The nanobody was modelled against a patch of helices and loops on an ASCH domain-containing protein from Veillonella. This surface joins residues near the N-terminus, an internal loop and the C-terminal region, and it mixes acidic side chains with nonpolar ones. All structures and binding effects described here are a prediction model's plausible guesses, not measurements.

Target sequence: MRALALWPIYATAVAVGDKKIEYRTWKTPYRGDILICATAKNQGKDLPRSMAICIVELYDIKPNKREAGLYDWHLRNVRLIEPFETKCKLNLYNLDCEPKIVDIHDADDIADYWESLGIIDLSDYREE

Starting nanobody: DVQLVESGGGLVHPGGSLRLSCAASGRPISKYDMGWFRQAPGKDREFVAAISSKDGSTYYADSVQGRFTISRDNDKNSVYLQMNSLKPEDTAVYYCAAKRNYRKSLDPDAFKYWGRGTQVTVSS

Co-folded model of the target and the binder:
């Protein structure tokens, strides 16, 4: 399966449906499903890291209208997966995996699901 | 659950100022993205201002940029909207709202917790 590494905050934004465009200085003829992997970057205990978290469809790449040499990677059809630990690589890479789809779409339910698996910590939102 | 209560609305002449307050209870607002929205009669609820829990960055609708200032006071578990140079088109019910930092969208559907609103009327 094709995979792409994003920082935890951007990978999470894809998973919850907020991020519909990924910006890259390179393009590919590939169109289809991409496994989104959160890198190991520590951006807070409430974000997944070092994990594959969702599948998204790359359906188009267009030159960015504001910045020469930048490309807009258009994303749709986000599907949450059972997350698994993975080591992220540069660029668009192949990962041998059979992800299991999870039928959760609401961002708060996604966060609660991740907490139930122990991959994030939401205790700061409760402050007890 | 976060419970939000707005106050400070009222009637003011054009060019005047108001300060809206939003008192939160149940959970600390320091961990939430906080926002102000408004709804004029017959219109959809629209974004006014937001403040990020992550880094304290502030965001404003173009129509209020330079006139309105959002701030938070974590000790009082409160968020504020200072509204200066008020215009008749600022007349609306103003809502305080909260969301977790997972949604970076500022659309109303990204916000989970809402106050009941406070009326602001700008009239001669």
């Amino acid at each position: 399966m094709r995979a792409l590494a994003l920082w935890p905050i951007y990978a999470t934004a894809v998973a919850v449906g907020d991020k519909k465009i990924e910006y890259r200085t390179w393009k590919t003829p590939y169109r289809g499903d991409i496994l989104i992997c959160a890198t190991a970057k520590n951006q807070g205990k409430d974000l997944p890291r070092s994990m594959a978290i969702c599948i998204v469809e790359l359906y188009d790449i267009k030159p960015n209208k504001r910045e020469a040499g930048l490309y807009d990677w258009h994303l749709r059809n986000v599907r949450l997966i059972e997350p698994f630990e993975t080591k992220c690589k540069l660029n668009l890479y192949n990962l041998d995996c059979e992800p299991k789809i999870v039928d959760i779409h609401d961002a708060d339910d996604i966060a609660d699901y991740w907490e139930s698996l122990g991959i994030i910590d939401l205790s700061d939102y409760r402050e007890e | 659950d976060v419970q939000l209560v707005e106050s400070g609305g009222g009637l003011v002449h054009p060019g005047g100022s108001l300060r809206l307050s939003c008192a939160a209870s149940g959970r600390p607002i320091s961990k939430y993205d906080m926002g102000w929205f408004r709804q004029a009669p017959g219109k959809d609820r629209e974004f006014v201002a937001a403040i990020s829990s992550k880094d304290g960055s502030t965001y404003y609708a173009d129509s209020v940029q330079g006139r309105f200032t959002i701030s938070r006071d974590n000790d009082k578990n409160s968020v504020y909207l200072q509204m200066n140079s008020l215009k008749p088109e600022d007349t609306a019910v103003y809502y305080c709202a909260a969301k977790r930092n997972y949604r970076k969208s500022l659309d109303p559907d990204a916000f989970k917790y809402w106050g009941r609103g406070t009326q602001v009327t700008v009239s001669s």

Residues are numbered sequentially along each chain, not by an antibody scheme.

## Round 1: Arg100

The first mutation put tyrosine in place of Arg100 in CDR3. The starting design had no reliable placement on the target, so the arginine had no assignable contacts. The predicted effect on binding was favorable, and the variant became the running best. Tyr100 rested against target Tyr125, suggesting that an uncharged ring suited this aromatic partner better than a flexible cation.

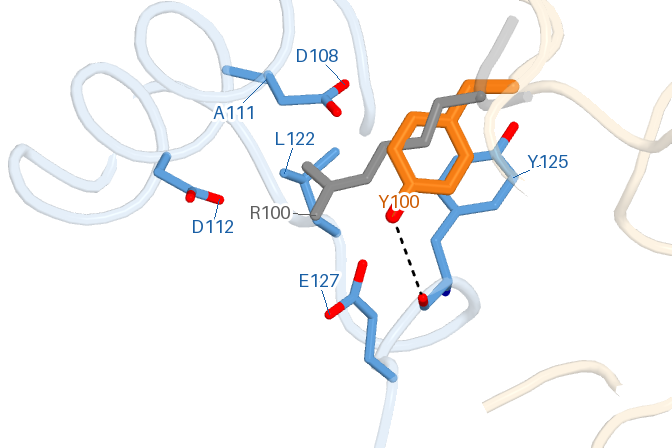
Tyrosine (new, orange) in place of Arg100 (old, gray), with target residues (blue) including Asp108, Leu122 and Tyr125. The close-ups each come from a single predicted structure, whose polar contacts are dashed; the discussion ignores those that don't recur across predictions.

## Round 2: Arg27

Tyrosine was tried in place of Arg27, a CDR1 residue lying against target Arg126. Predicted recognition of the target was poorer than in the running best, and arginine stayed. The tyrosine touched target Tyr125, Arg126 and Glu127, but losing a positive charge beside this acidic tail may have outweighed the broader contact.

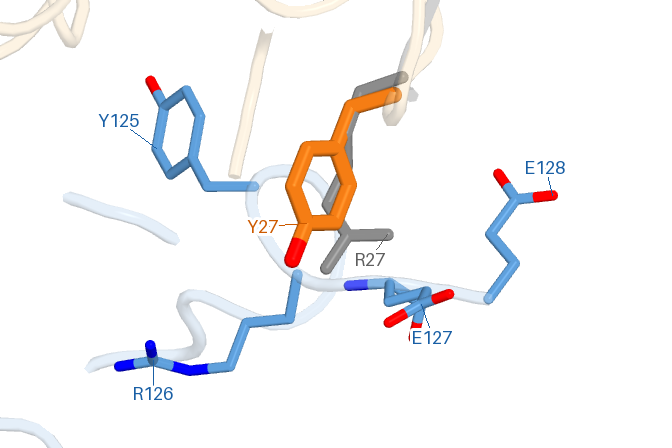
Tyrosine in place of Arg27, with target Tyr125, Arg126, Glu127 and Glu128.

## Round 3: Tyr100, Lys104 and Ser105

This round combined arginine in place of Tyr100, arginine in place of Lys104 and glycine in place of Ser105. The old side chains touched target Tyr125, Ile9 and Asp18, respectively, and the Lys104 backbone hydrogen-bonded to that aspartate. The variant was dropped, as it was predicted to bind far worse. No dependable complex emerged. Undoing the first mutation probably contributed, although the three effects could not be separated.

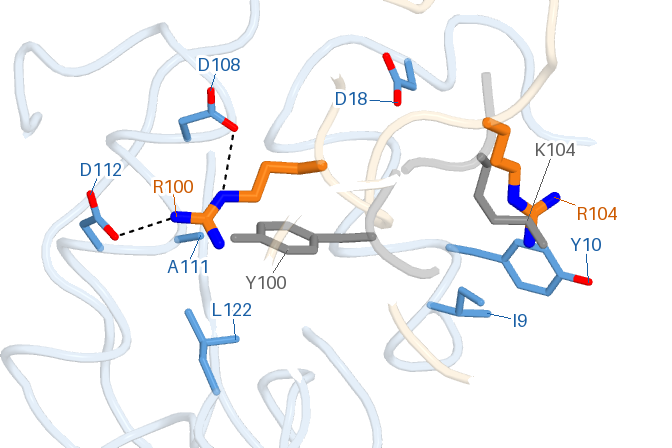
Arginine in place of both Lys104 and Tyr100, with target residues including Ile9, Asp18 and Asp108.

## Round 4: Lys31 and Arg103

Phenylalanine was placed at two sites, in place of Lys31 in CDR1 and Arg103 in CDR3. Lys31 formed a salt bridge with target Asp124 and touched Tyr125, while Arg103 bridged to target Asp18 and touched Ala107. With the running best as the baseline, the pair sharply lowered predicted affinity and was discarded. The nanobody could no longer be placed reliably, plausibly because neutral rings cannot replace either salt bridge.

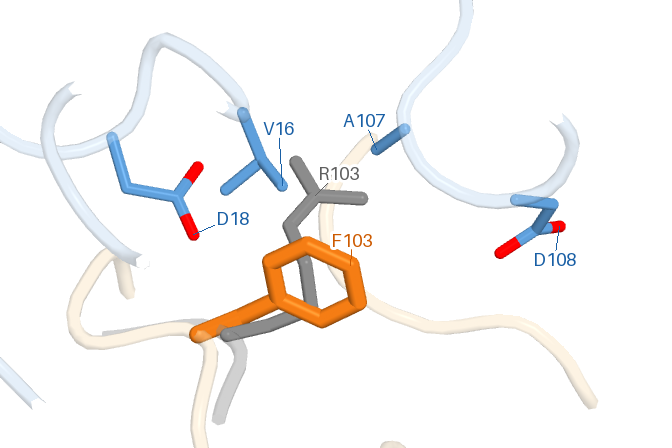
Phenylalanine in place of Arg103, overlaid on the earlier pose, with target Val16, Asp18, Ala107 and Asp108.

## Round 5: Arg103

Lysine was tested in place of Arg103, the partner of target Asp18 and Ala107. Modelling suggested much looser binding than in the running best, so arginine was retained. The variant had no well-defined binding mode. Positive charge alone was apparently insufficient: arginine's longer reach and flat guanidinium, which can donate paired hydrogen bonds to a carboxylate, may both matter.

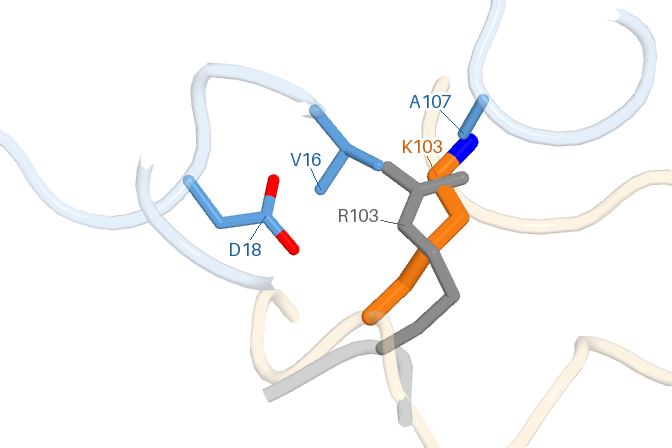
Lysine in place of Arg103, with target Val16, Asp18 and Ala107.

## Round 6: Ser105

Glycine in place of Ser105 was next tried alone, removing a side chain that lay against target Asp18. The computed effect on binding was strongly unfavorable, and serine stayed. No trustworthy placement remained. In this background, the loop may have needed the serine's contact or its more restricted backbone.

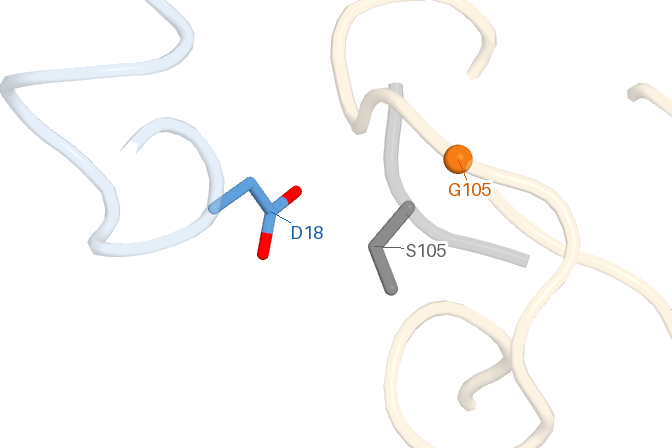
Glycine in place of Ser105, with target Asp18.

## Round 7: Lys104

Leucine was introduced in place of Lys104, which touched target Ile9 and made a backbone hydrogen bond to target Asp18. Predicted recognition improved over the running best, and the mutation was carried forward. Leu104 kept that bond and nestled against target Ile9, Tyr10 and Ala13, a largely nonpolar helical patch that probably suits a hydrocarbon better than a charged amine. Elsewhere, binder Arg27 gained contact with target Tyr125, and binder Asn101 and the Asp1 backbone gained hydrogen bonds to target Tyr125 and Glu127, respectively.

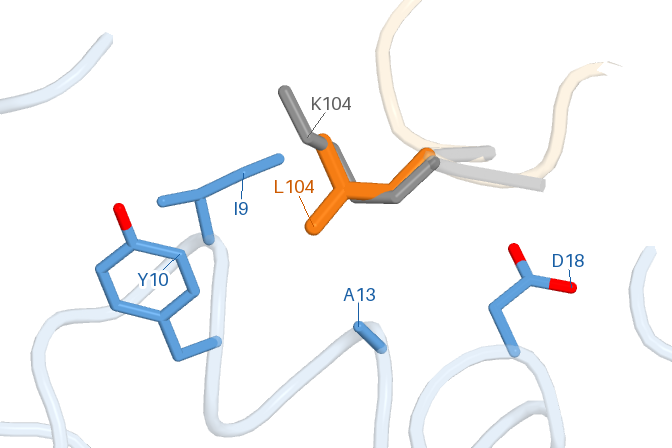
Leucine in place of Lys104, with target Ile9, Tyr10, Ala13 and Asp18.

## Round 8: Phe111

Tyrosine was put in place of Phe111, a CDR3 residue without persistent target contact. The variant was expected to bind far worse and was dropped. It lacked a reliable docking position, which direct contacts do not explain. The added hydroxyl might have disturbed packing that supports the loop.

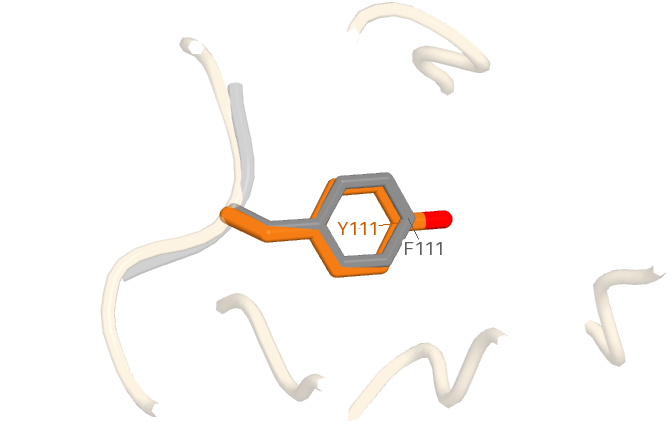
Tyrosine in place of Phe111, overlaid on the earlier pose, with no target residue near enough to draw.

## Round 9: Arg27, Lys31 and Ser105

This variant carried tyrosine in place of Arg27, glutamine in place of Lys31 and histidine in place of Ser105. Arg27 lay along target residues Tyr125 to Glu127, hydrogen-bonding to the Arg126 backbone. Lys31 paired with target Asp124 and bonded through its backbone to target Tyr125, while Ser105 touched target Asp18. Predicted affinity fell far below that of the running best, and none of the mutations was kept. No credible complex formed. Removing two positive charges near the acidic tail was one possible cause, but no single mutation could be blamed.

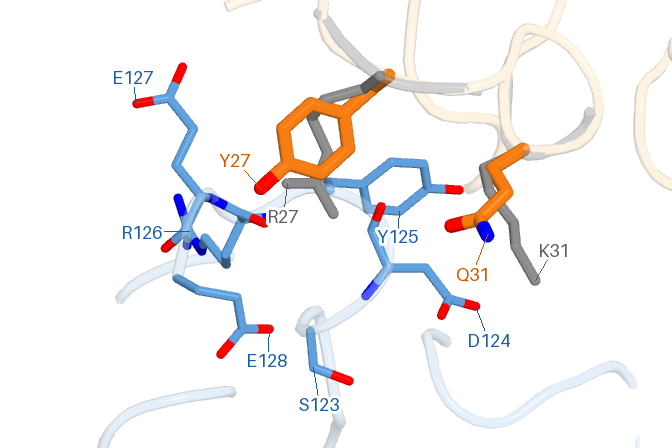
Tyrosine in place of Arg27 and glutamine in place of Lys31, overlaid on the earlier pose, with target Ser123 through Glu128.

## Round 10: Lys31, Arg103 and Lys112

The mutations were isoleucine in place of Lys31, lysine in place of Arg103 and phenylalanine in place of Lys112 in CDR3. The old residues formed salt bridges with target Asp124, Asp18 and Asp108, respectively. Modelling indicated greatly loosened binding, and the running best stood. The variant's placement was uncertain. Lysine at 103 had been damaging alone and might account for this, leaving the other two effects unknown.

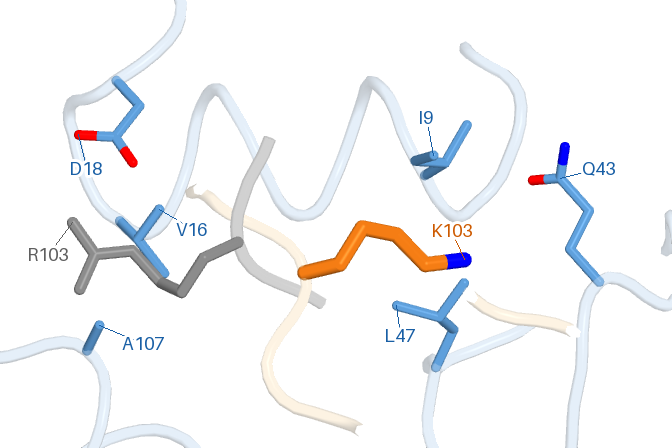
Lysine in place of Arg103, with target residues including Val16, Asp18 and Ala107.

## Round 11: Tyr100

Glycine in place of Tyr100 removed the ring that met target Tyr125. The predicted effect on binding was highly unfavorable, so tyrosine remained. The complex became ill-defined, suggesting that this position needed a side chain to pack against the target or steady the loop.

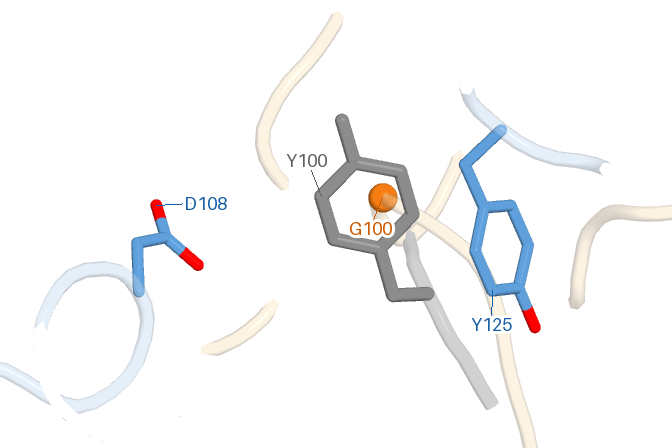
Glycine in place of Tyr100, overlaid on the earlier pose, with target Asp108 and Tyr125.

## Round 12: Lys31 and Tyr100

Histidine in place of Lys31, the salt-bridge partner of target Asp124, was combined with valine in place of Tyr100, the neighbor of target Tyr125. Predicted recognition was about equal to that of the running best, which was retained. His31 still touched target Asp124 and kept the backbone bond to Tyr125, though without the salt bridge. Val100 met target Tyr125, as binder Tyr102 now did too. Binder Lys112 lost its bridge to target Asp108, and binder Asp1 its bond to target Glu127. In this combination, a smaller nonpolar residue at 100 seemed sufficient and both salt bridges dispensable.

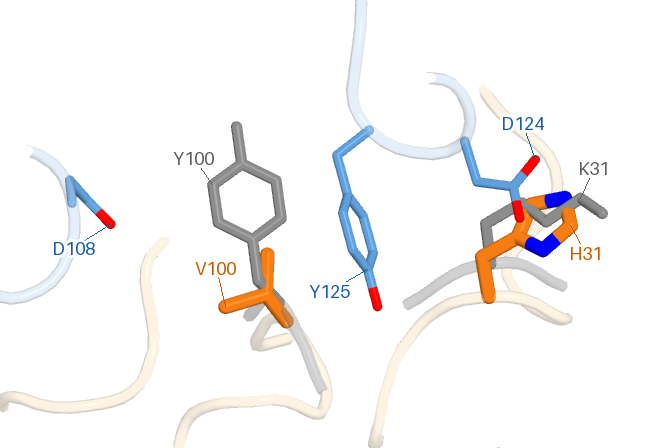
Histidine in place of Lys31 and valine in place of Tyr100, with target Asp108, Asp124 and Tyr125.

## Round 13: Pro28 and Asn101

This round put serine in place of Pro28 in CDR1 and glycine in place of Asn101 in CDR3. Pro28 had no lasting target contact, whereas Asn101 hydrogen-bonded to target Tyr125 through both backbone and side chain. The variant was predicted to bind far better and became the running best.

Ser28 only grazed target Glu127, and Gly101 kept the backbone bond. Binder Tyr102 gained contact with target Asp46 and Tyr125, and the Ser105 backbone bonded to target Asp18. Binder Asp1 lost both its hydrogen bond and its like-charge proximity to target Glu127, and Arg27 lost its bond to target Arg126. Greater backbone freedom may have let the loops settle, but neither mutation could be credited alone.

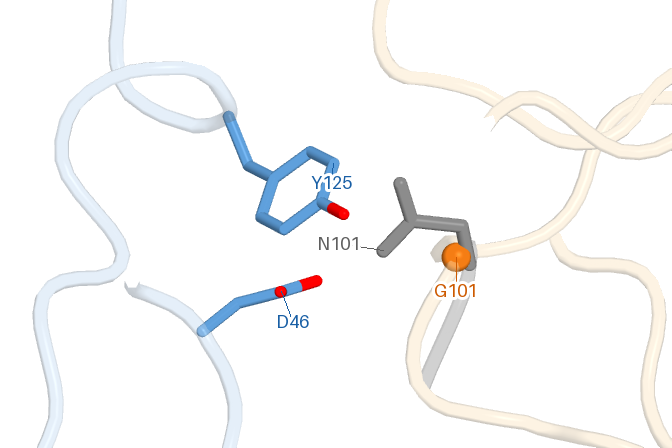
Glycine in place of Asn101, with target Asp46 and Tyr125.

## Round 14: Ser53, Ser105 and Ala110

Glycine in place of Ser53 in CDR2 accompanied glycine in place of Ser105 and isoleucine in place of Ala110 in CDR3. Only Ser105 had consistently engaged the target, through packing and a backbone bond to Asp18. Relative to the running best, the set raised predicted affinity, and all three mutations were kept. Neither glycine made sustained contact, Ile110 brushed target Asp18, and Ser28 settled against target Glu127. These contacts explain little of the gain. Glycine at 105 had been very costly in round 6, so its effect probably depended on the surrounding sequence.

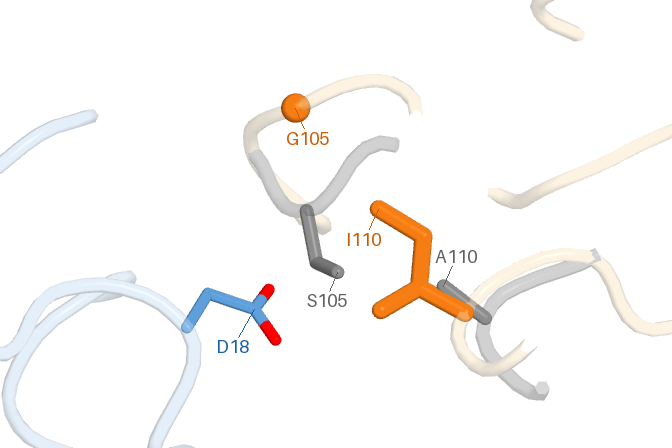
Glycine in place of Ser105 and isoleucine in place of Ala110, with target Asp18.

## Round 15: Tyr102

Phenylalanine was tried in place of Tyr102, a CDR3 residue that hydrogen-bonded to target Asp108 and lay against target Ala111 and Leu122. The modelled complex suggested essentially unchanged binding, and tyrosine stayed. Phe102 lost the hydrogen bond, kept both packing partners and added target Thr12, Asp46 and Leu47. Wider packing may have offset the missing hydroxyl.

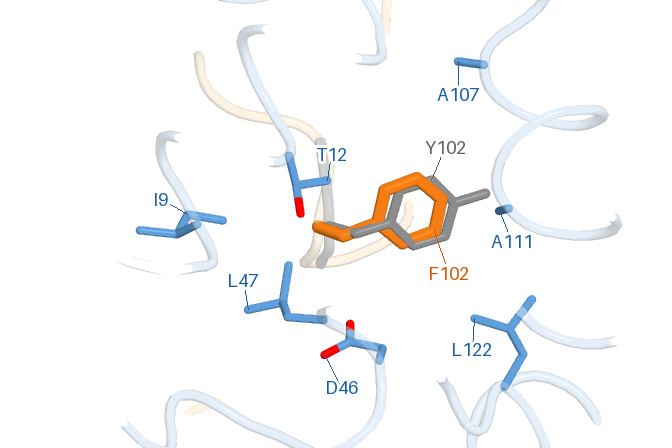
Phenylalanine in place of Tyr102, with target residues including Thr12, Asp46, Leu47, Ala111 and Leu122.

## The resulting design

The best design overall came from round 14. It had a confidently modelled interface and was predicted to bind far better than the start, from which it differed by Ser28, Gly53, Tyr100, Gly101, Leu104, Gly105 and Ile110.

Final nanobody: DVQLVESGGGLVHPGGSLRLSCAASGRSISKYDMGWFRQAPGKDREFVAAISGKDGSTYYADSVQGRFTISRDNDKNSVYLQMNSLKPEDTAVYYCAAKYGYRLGLDPDIFKYWGRGTQVTVSS

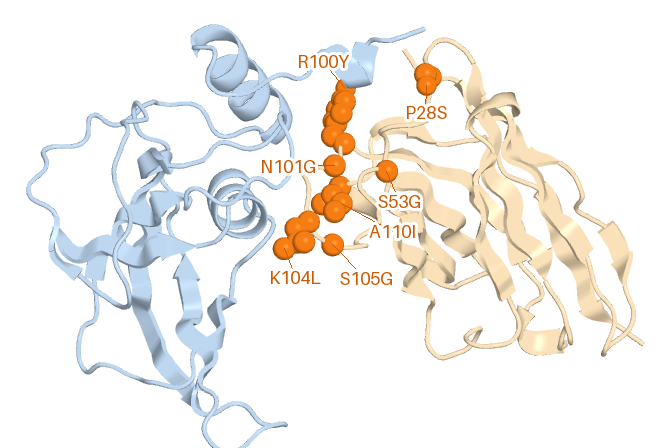
The whole final complex, with the target pale blue, the binder pale orange and side chains that differ from the start as orange spheres.

The predictions favor an interface carried mainly by CDR3: arginine at 103 against target Asp18, leucine at 104 on target Tyr10 and Ala13, and an aromatic ring at 102 against target Ala111 and Leu122. Position 100 appears to need nonpolar surface for target Tyr125, supplied by tyrosine or, alongside His31, by valine. Ser28 and Gly101 are favored as a pair, their backbones bonding to target Glu127 and Tyr125. In support, binder Lys31 and Tyr32 meet target Asp124 and Tyr125, while binder Lys54 and Lys112 form salt bridges with target Asp46 and Asp108.

The predictions disfavor arginine or glycine at binder position 100, tyrosine at 27, and even the conservative choices of lysine at 103 and tyrosine at 111. Variants that removed two positive charges fared badly, and glycine at 105 was acceptable only in company with other changes.